# Tuning an antibody against CowN

The target is CowN, the N(2)-fixation sustaining protein of Denitrovibrio acetiphilus. The binder, an antibody Fv, sits on a mostly helical surface that mixes charged and hydrophobic side chains. All structures and outcomes here are computed predictions, untested by experiment.

Target sequence: MCNCKKNIKVDESYVSFKDIDCFENACLVIDNLLRILKEPKNTNAYWEKFIEKIPEAYYTRDSKKDPSEALLYLVCSCTSNIMELFEEIDDEEAIDAMSKCEQECC

Starting antibody: VH: QVQLVQSGAEVKKPGASVKVSCKASGYLFKIYQMEWVRQAPRQGLEWMGEIIPLHGVTRLNQKFKDRVTMTRDTSTSTVYMELSSLRSEDTAVYYCARGLPRFPMDYWGQGTLVTVSS VL: DIVMTQTPLSLSVTPGQPASISCRSSQSLVDRYGNNLLYWYLHKPGQPPQLLIYEASKRESGVPDRFSGSGSGTDFTLKISRVEAEDVGVYYCMQGRDLPFTFGGGTKVEIK

A model of the two together, with the target as the first chain:
């Protein structure tokens, strides 16, 4: 099993490893998604169902309240739909956030 | 159009409780945090706490030592803030404000004046 | 609690002239991704507060471009390039990094 997304970019020093924070990466994707969905024209029934699944840990920014990694699972299981929306809007920050999360954590 | 409509002004005696409502419309109520902020006469703004309507979870300013309770009713898109054991220094305008983690308090209600006097 | 210190306490500005408001925090407001969780609000007379600037330097939708925010870490500035009559009110900075969220003491801006 290759873990290239998570480990290739880390520091070669054993004491200064760059931590990949997948909870934070998923939070950043949701940050951008909710910002885009502030505009009513960008939301629909699919996104309304999606947002009801957002765990409380996103809002509290507390990964300890998401021990099952429900936030990351939600983001990773929906990467195509999320990226399609971000690309349609042509939002560079959102696209970068989804790409980083997908490469490092999904 | 986003609206946050708060309940009307109240006059209370010390030791009583007050419950202020904030009815939301024009946006996806469940996903926005709702903050409560107060402003005493000639004073600055003071954050009291927040509720996340989707989950019902609250995070409160420790200063209020469990005198504050925040609740919501998702069927009416309404949040409530109740402050108990009122003191004269609790005289203030109380605001609800919605937000997201990266956009806190991006829209505010009109405020509710609570006057506590003997 | 993070202490927020605003200066000056008040400004009296000739219309069309610039204004500058300083906000300092007792702790860094930078998150892991380099975002400064510092926000500027304007409380106009007779209106609720309104968000002007989020994350130190980003203008909220509908805010005129004469408003700009800058700074990082613990030192932040709000600038109004040309003050207009509708800019009168009390300006507050707020930190959104740690609970409780805390506001600066406010800066009253008046037209002279």
């Amino acid at each position: 099993m290759c873990n290239c997304k998570k480990n290739i970019k880390v520091d070669e020093s054993y004491v200064s490893f760059k931590d990949i924070d997948c909870f934070e990466n998923a939070c950043l994707v949701i940050d951008n998604l909710l910002r885009i969905l502030k505009e009513p024209k960008n939301t629909n029934a699919y996104w309304e169902k999606f947002i009801e699944k957002i765990p409380e840990a996103y809002y509290t920014r507390d990964s300890k309240k998401d021990p099952s990694e429900a936030l990351l699972y939600l983001v990773c299981s929906c990467t195509s739909n999320i990226m399609e929306l971000f690309e349609e809007i042509d939002d560079e920050e959102a696209i970068d956030a989804m790409s980083k999360c997908e490469q490092e954590c999904c | 159009q986003v609206q946050l409509v708060q309940s009307g002004a109240e006059v209370k005696k010390p030791g009583a409780s007050v419950k202020v409502s904030c009815k939301a419309s024009g946006y996806l109520f469940k996903i926005y945090q709702m903050e409560w902020v107060r402003q005493a006469p000639r004073q600055g703004l003071e954050w009291m706490g927040e509720i996340i309507p989707l989950h019902g979870v609250t995070r409160l300013n420790q200063k209020f030592k469990d005198r504050v309770t925040m609740t919501r009713d998702t069927s009416t898109s309404t949040v409530y803030m109740e402050l108990s054991s009122l003191r004269s220094e609790d005289t203030a305008v109380y605001y609800c404000a919605r937000g997201l983690p990266r956009f806190p308090m991006d829209y505010w209600g009109q405020g509710t004046l609570v006057t506590v006097s003997s | 609690d993070i202490v927020m210190t605003q200066t000056p306490l008040s400004l009296s500005v000739t219309p069309g002239q610039p204004a500058s408001i300083s906000c300092r925090s007792s702790q860094s407001l930078v998150d892991r991704y380099g975002n400064n969780l510092l926000y500027w609000y304007l409380h106009k007379p007779g209106q609720p507060p309104q968000l002007l600037i989020y994350e130190a330097s980003k203008r909220e939708s509908g805010v005129p471009d004469r408003f700009s925010g800058s700074g990082s870490g613990t030192d932040f500035t709000l600038k109004i390039s040309r003050v207009e009559a509708e800019d009168v009110g009390v300006y507050y900075c707020m930190q959104g990094r740690d609970l409780p969220f805390t506001f600066g003491g406010g800066t009253k801006v008046e037209i002279k």

Numbering is sequential along each chain. H: and L: mark the antibody's heavy and light chains, and unprefixed residues are CowN's. Each design is built on and compared with the baseline, the best design so far.

## H:Leu28His + L:Tyr33Arg

Q: What do more polar residues do in CDR-H1 and CDR-L1?

A: Predicted binding is about unchanged, and the baseline stays. H:His28 hydrogen-bonds to Glu48 but gives up leucine's contact with Ile51. L:Arg33 forms salt bridges with Glu24 and Asp31, yet lies near the positive Arg61, while H:Arg102 loses its own bridge to Asp31. The gains and costs may cancel.

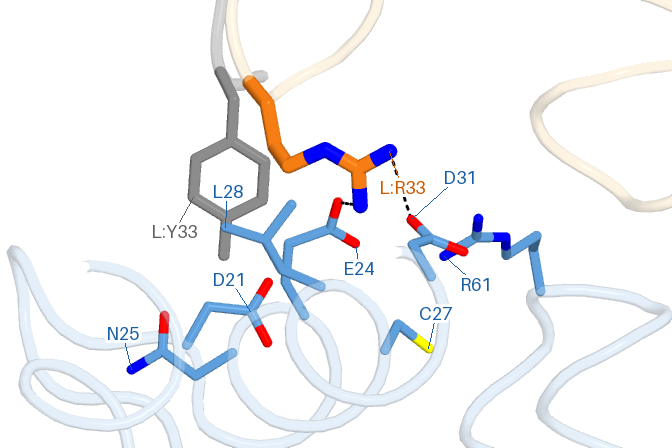
L:Tyr33Arg, with the old side chain gray, the new one orange, and target residues including Glu24, Asp31 and Arg61 blue. Only one of the repeated predictions is pictured each time, with dashes for its possible hydrogen bonds; only those that persist from model to model count as bonds in the text.

## H:Arg59Val

Q: Can valine stand in for this CDR-H2 arginine?

A: The design is a poorer predicted binder and is set aside. Arginine rests against Thr60, whereas valine makes no lasting contact, probably because it is too short.

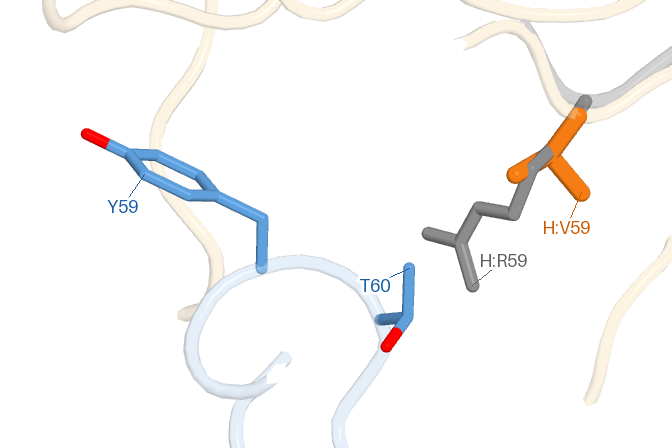
H:Arg59Val beside target Tyr59 and Thr60.

## L:Tyr33Asn

Q: How does a small amide compare with the tyrosine ring?

A: It comes out slightly ahead in the prediction and becomes the baseline. Tyrosine lies against Glu24 and hydrogen-bonds to the Asn25 backbone. Asparagine bonds to Glu24 instead and also touches Leu28, suggesting that a compact hydrogen-bond donor suits this acidic spot.

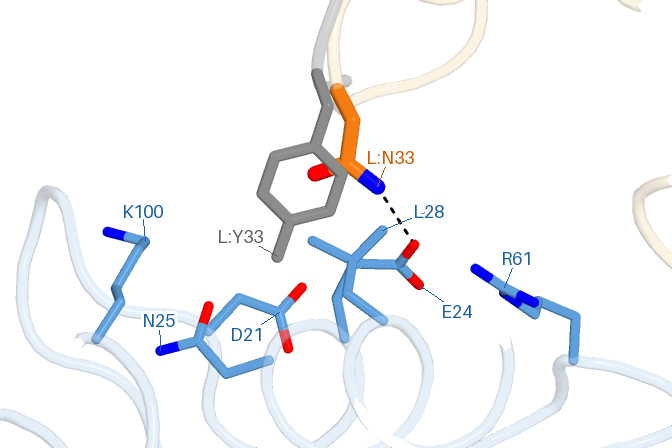
L:Tyr33Asn with target Glu24, Asn25 and Leu28.

## H:Lys30Pro

Q: What happens when proline takes this lysine's place in CDR-H1?

A: The replacement is predicted to be harmless, though it is not kept. The salt bridge to Glu52 disappears, and proline finds no stable partner. Elsewhere H:Arg102 gains a bridge to Glu93, which may compensate.

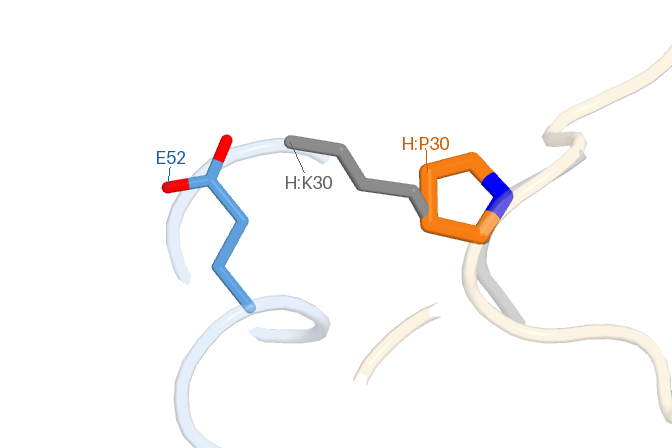
H:Lys30Pro near target Glu52.

## H:Lys30Val

Q: And valine at the same position?

A: Predicted binding holds about level, so lysine stays. Valine loses the Glu52 bridge and only grazes Tyr59. No new bridge appears this time, which suggests that the original contributes little.

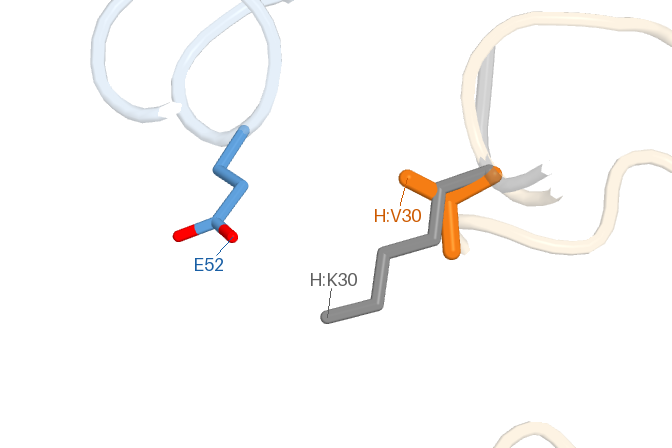
H:Lys30Val near target Glu52.

## H:Ile31Met + H:Arg102Ser

Q: What comes of lengthening one side chain and shortening another?

A: Predicted binding is improved, and both replacements enter the baseline. H:Met31 keeps isoleucine's contact with Ile51 and its backbone hydrogen bond to Tyr59, while also reaching Leu34, Leu37 and Lys38. Its flexible chain plausibly fills this largely hydrophobic patch better.

H:Ser102 trades arginine's salt bridge to Asp31 for a hydrogen bond, and L:Lys58 gains a bridge to Glu93. Since the replacements arrive together, neither can claim the credit alone.

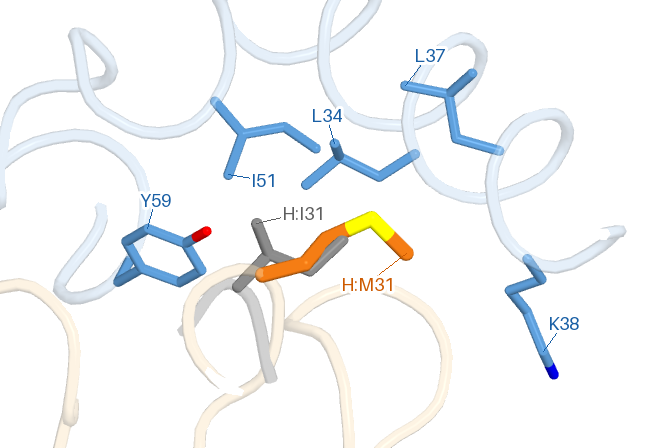
H:Ile31Met among target Leu34, Leu37, Lys38, Ile51 and Tyr59.

## H:Pro101Trp

Q: How does a large aromatic ring fare in CDR-H3?

A: The prediction is roughly a tie, and proline remains. Proline sits against Tyr58 and Tyr59, while tryptophan meets Arg61 instead, and the bridge from L:Lys58 to Glu93 is lost. The extra bulk seems merely to exchange contacts.

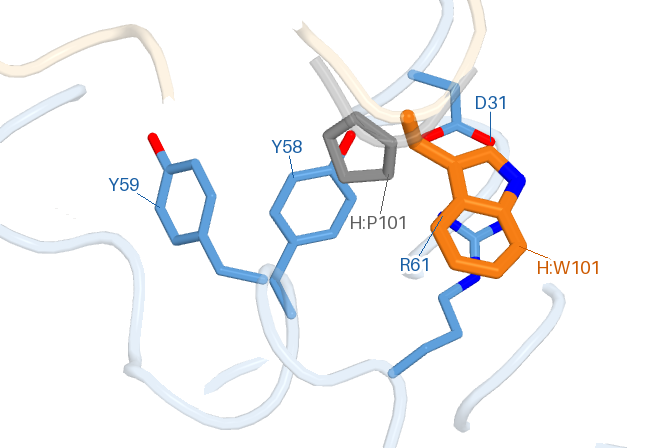
H:Pro101Trp with target Tyr58, Tyr59 and Arg61.

## H:Asp106Gln

Q: What if this CDR-H3 acid becomes a neutral amide?

A: Predicted binding is reduced, so aspartate stays. Its salt bridge with Lys38 gives way to a glancing touch from glutamine, and H:Met31 also loses contact with that lysine. The missing negative charge is the likely cause.

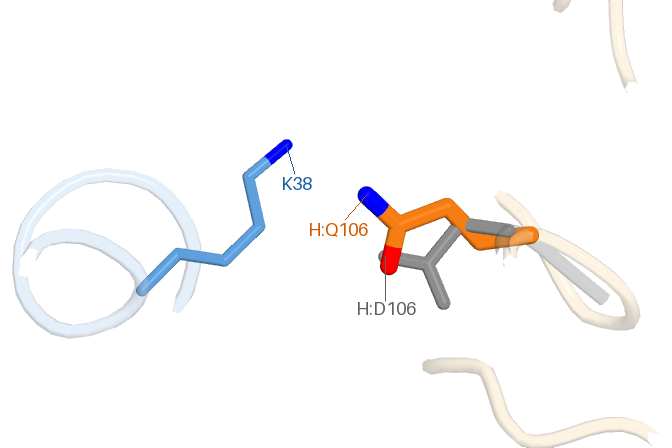
H:Asp106Gln beside target Lys38.

## H:His55Phe

Q: Are these two rings interchangeable in CDR-H2?

A: Phenylalanine comes out slightly behind in the prediction and is dropped. It lies against Pro55, Glu56 and Tyr59 but cannot make histidine's hydrogen bonds to the backbone of Ile54 and Glu56. That probably accounts for the small cost.

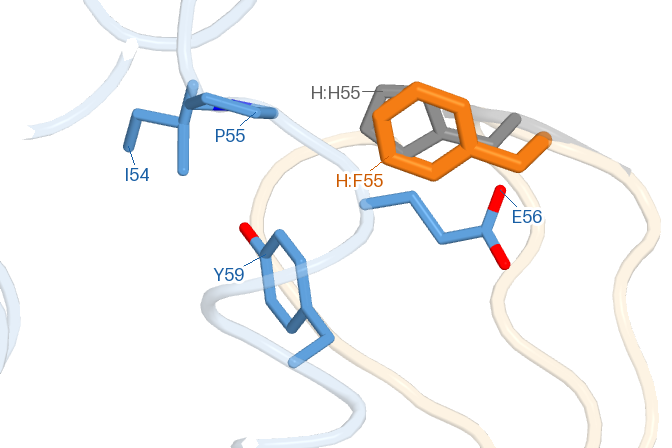
H:His55Phe with target Ile54, Pro55, Glu56 and Tyr59.

## H:Val57Arg + L:Asn33His

Q: What do larger polar residues do opposite two target glutamates?

A: Together they are predicted to be harmful, and neither is kept. Where valine simply touches Glu56, H:Arg57 adds a salt bridge but also approaches the positive Lys65. L:His33 retains the hydrogen bond to Glu24 and adds one to its backbone. Repulsion may contribute, but these mostly favorable contacts do not readily explain the result.

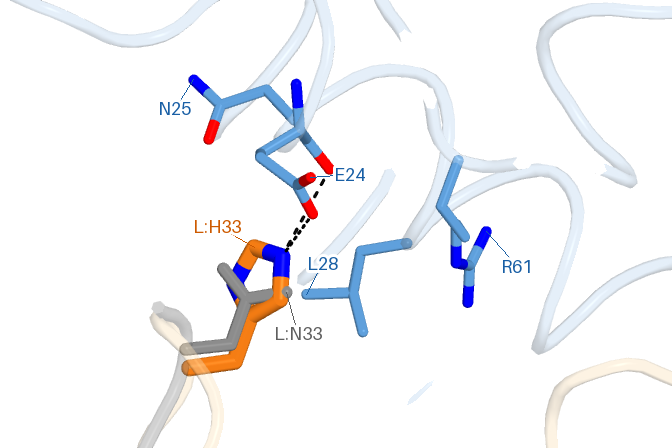
L:Asn33His with target Glu24, Asn25 and Leu28.

## H:Arg98Trp + H:Asp106Pro

Q: What follows when both charged residues near Lys38 become nonpolar?

A: Predicted binding is greatly reduced, leaving the baseline in place. H:Trp98 removes a like-charge pairing and leans on Lys38, but H:Pro106 loses the salt bridge, and H:Phe103 loses touch with Arg35 and Lys38. The missing acid fits the glutamine result, although tryptophan's bulk or proline's rigidity could also distort the loop.

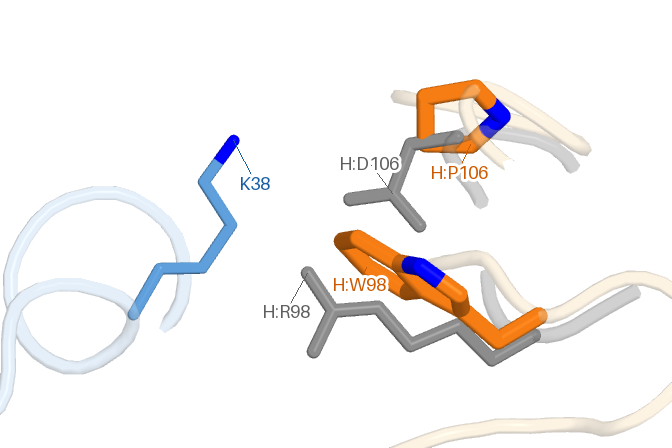
H:Arg98Trp + H:Asp106Pro around target Lys38.

## H:Leu54Lys + H:Asp106Tyr

Q: How about adding a charge in CDR-H2 while removing one in CDR-H3?

A: This is a far poorer predicted binder and is discarded. In the baseline, H:Leu54 touches Glu52 and H:Asp106 pairs with Lys38. The new design cannot be placed reliably on CowN, so its contacts offer no explanation, though losing the aspartate is again a suspect.

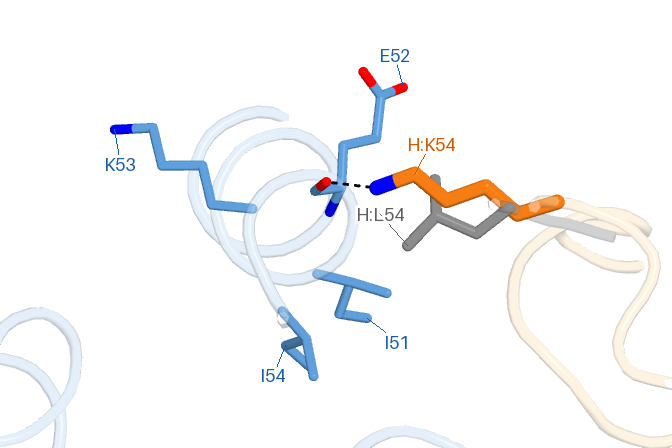
H:Leu54Lys with target Ile51, Glu52, Lys53 and Ile54.

## H:Phe103Ile

Q: How does a branched side chain compare with this CDR-H3 ring?

A: Predicted binding is slightly improved, making this the baseline. Isoleucine keeps the contact with Arg35 and gives up the one with Lys38, which H:Leu100 now touches. A smaller hydrophobic residue may let the loop settle more comfortably.

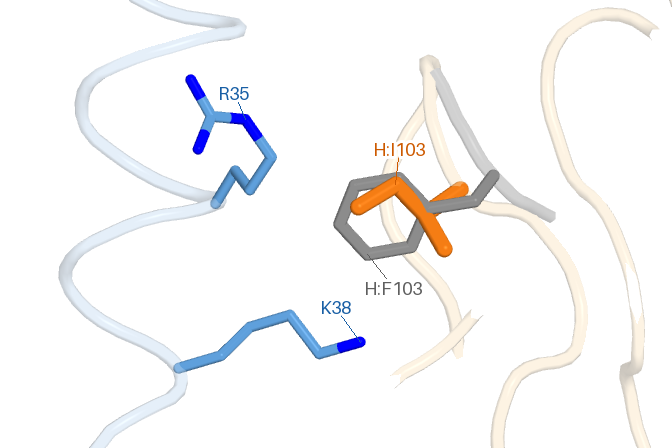
H:Phe103Ile beside target Arg35 and Lys38.

## H:Leu28Tyr + H:Pro101Val

Q: What do tyrosine in CDR-H1 and valine in CDR-H3 do together?

A: They leave predicted binding about unchanged and are not carried forward. H:Tyr28 keeps leucine's Glu48 contact, swaps Thr43 for Ile51 and hydrogen-bonds to Glu52. H:Val101 covers Tyr58 and Tyr59 as proline does. Hydrogen bonds lost from H:Met31 to Tyr59 and from H:Arg59 to Thr60 may offset any gain.

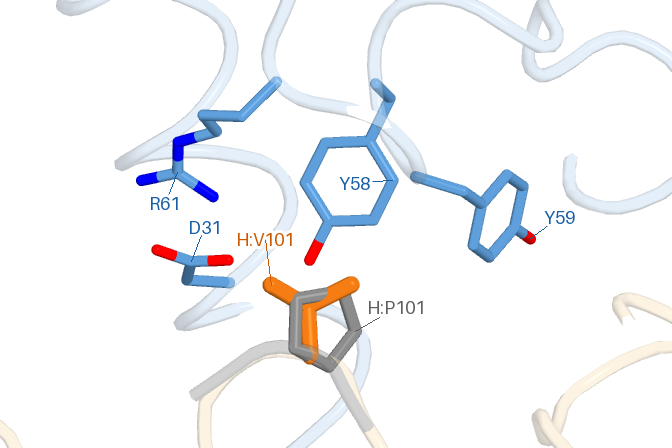
H:Pro101Val with target Tyr58 and Tyr59.

## H:Lys30Gly

Q: What if this position has no side chain at all?

A: Glycine is predicted to be harmless, and the baseline stands. It only brushes Ile51 and Tyr59, and the Glu52 bridge is gone. As with proline and valine, that bridge appears dispensable.

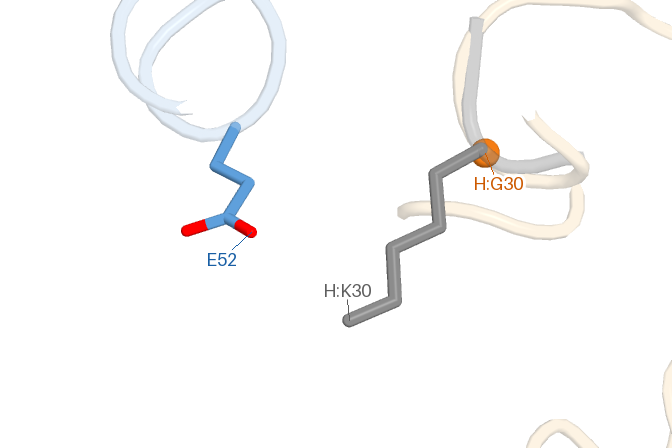
H:Lys30Gly near target Glu52.

## H:Tyr32Leu + H:Leu54Tyr

Q: Can a tyrosine and a leucine trade places?

A: The design falls behind in the prediction and is not kept. H:Leu32 loses tyrosine's contact with Lys38, as does H:Leu100, while H:Tyr54 touches Glu52 just as leucine does. Looser packing around Lys38 may be responsible, but neither replacement is tested alone.

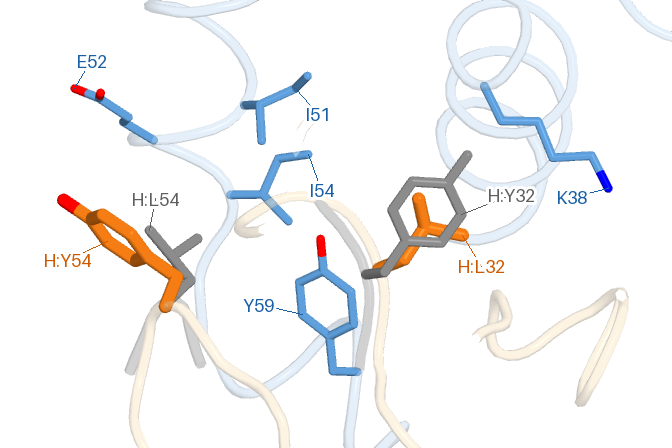
H:Tyr32Leu + H:Leu54Tyr with target Lys38, Ile51 and Glu52.

## H:His55Tyr + H:Ser102Lys

Q: What is the effect of a different polar ring plus a new positive charge?

A: Predicted binding is essentially unchanged, so the baseline remains. Unlike phenylalanine, H:Tyr55 preserves the hydrogen bonds to the Ile54 and Glu56 backbone, which supports a role for a polar ring. H:Lys102 touches Asp31 as serine does, but forms no salt bridge and sits near the positive Arg61.

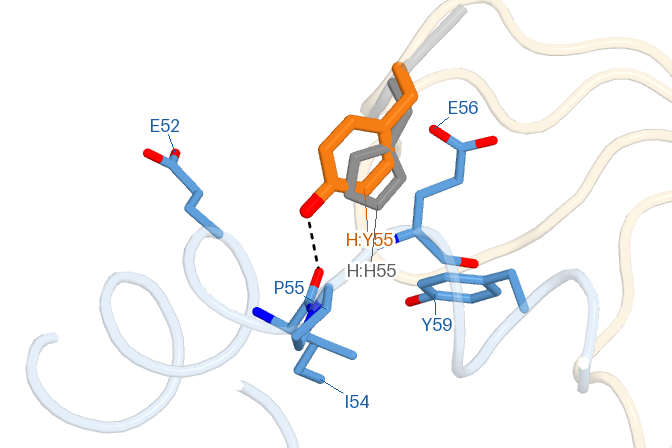
H:His55Tyr with target Ile54, Pro55, Glu56 and Tyr59.

## L:Tyr33Asn + H:Ile31Met + H:Arg102Ser + H:Phe103Ile

The best design of the series carries these four replacements and is a far better predicted binder than the starting antibody, with a confidently modelled interface.

Final antibody: VH: QVQLVQSGAEVKKPGASVKVSCKASGYLFKMYQMEWVRQAPRQGLEWMGEIIPLHGVTRLNQKFKDRVTMTRDTSTSTVYMELSSLRSEDTAVYYCARGLPSIPMDYWGQGTLVTVSS VL: DIVMTQTPLSLSVTPGQPASISCRSSQSLVDRNGNNLLYWYLHKPGQPPQLLIYEASKRESGVPDRFSGSGSGTDFTLKISRVEAEDVGVYYCMQGRDLPFTFGGGTKVEIK

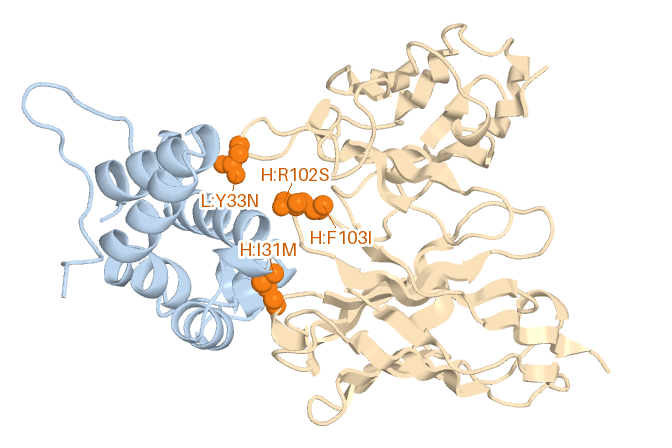
The final complex, with CowN pale blue, the antibody pale orange and the side chains that differ from the start as orange spheres.

## What CowN wants from a binder

The predictions favor a well-surrounded Lys38, with salt bridges from H:Asp106 and L:Glu60 and packing from H:Met31, H:Tyr32 and H:Leu100. They also favor methionine at H:31, reaching Leu34, Leu37 and Ile51, in combination with a small serine at H:102 beside Asp31.

Smaller predicted preferences are for a compact amide at L:33 facing Glu24, isoleucine at H:103 against Arg35, and a hydrogen-bonding ring at H:55. Position H:30 tolerates varied side chains, and H:101 accepts other nonpolar ones.

The main thing to avoid is replacing H:Asp106, since every design that does so is a poorer predicted binder. Shortening H:Arg59 to valine and swapping the residues at H:32 and H:54 are also disfavored. Extra salt bridges deserve no automatic trust, especially when the new charge lands near a like charge on CowN.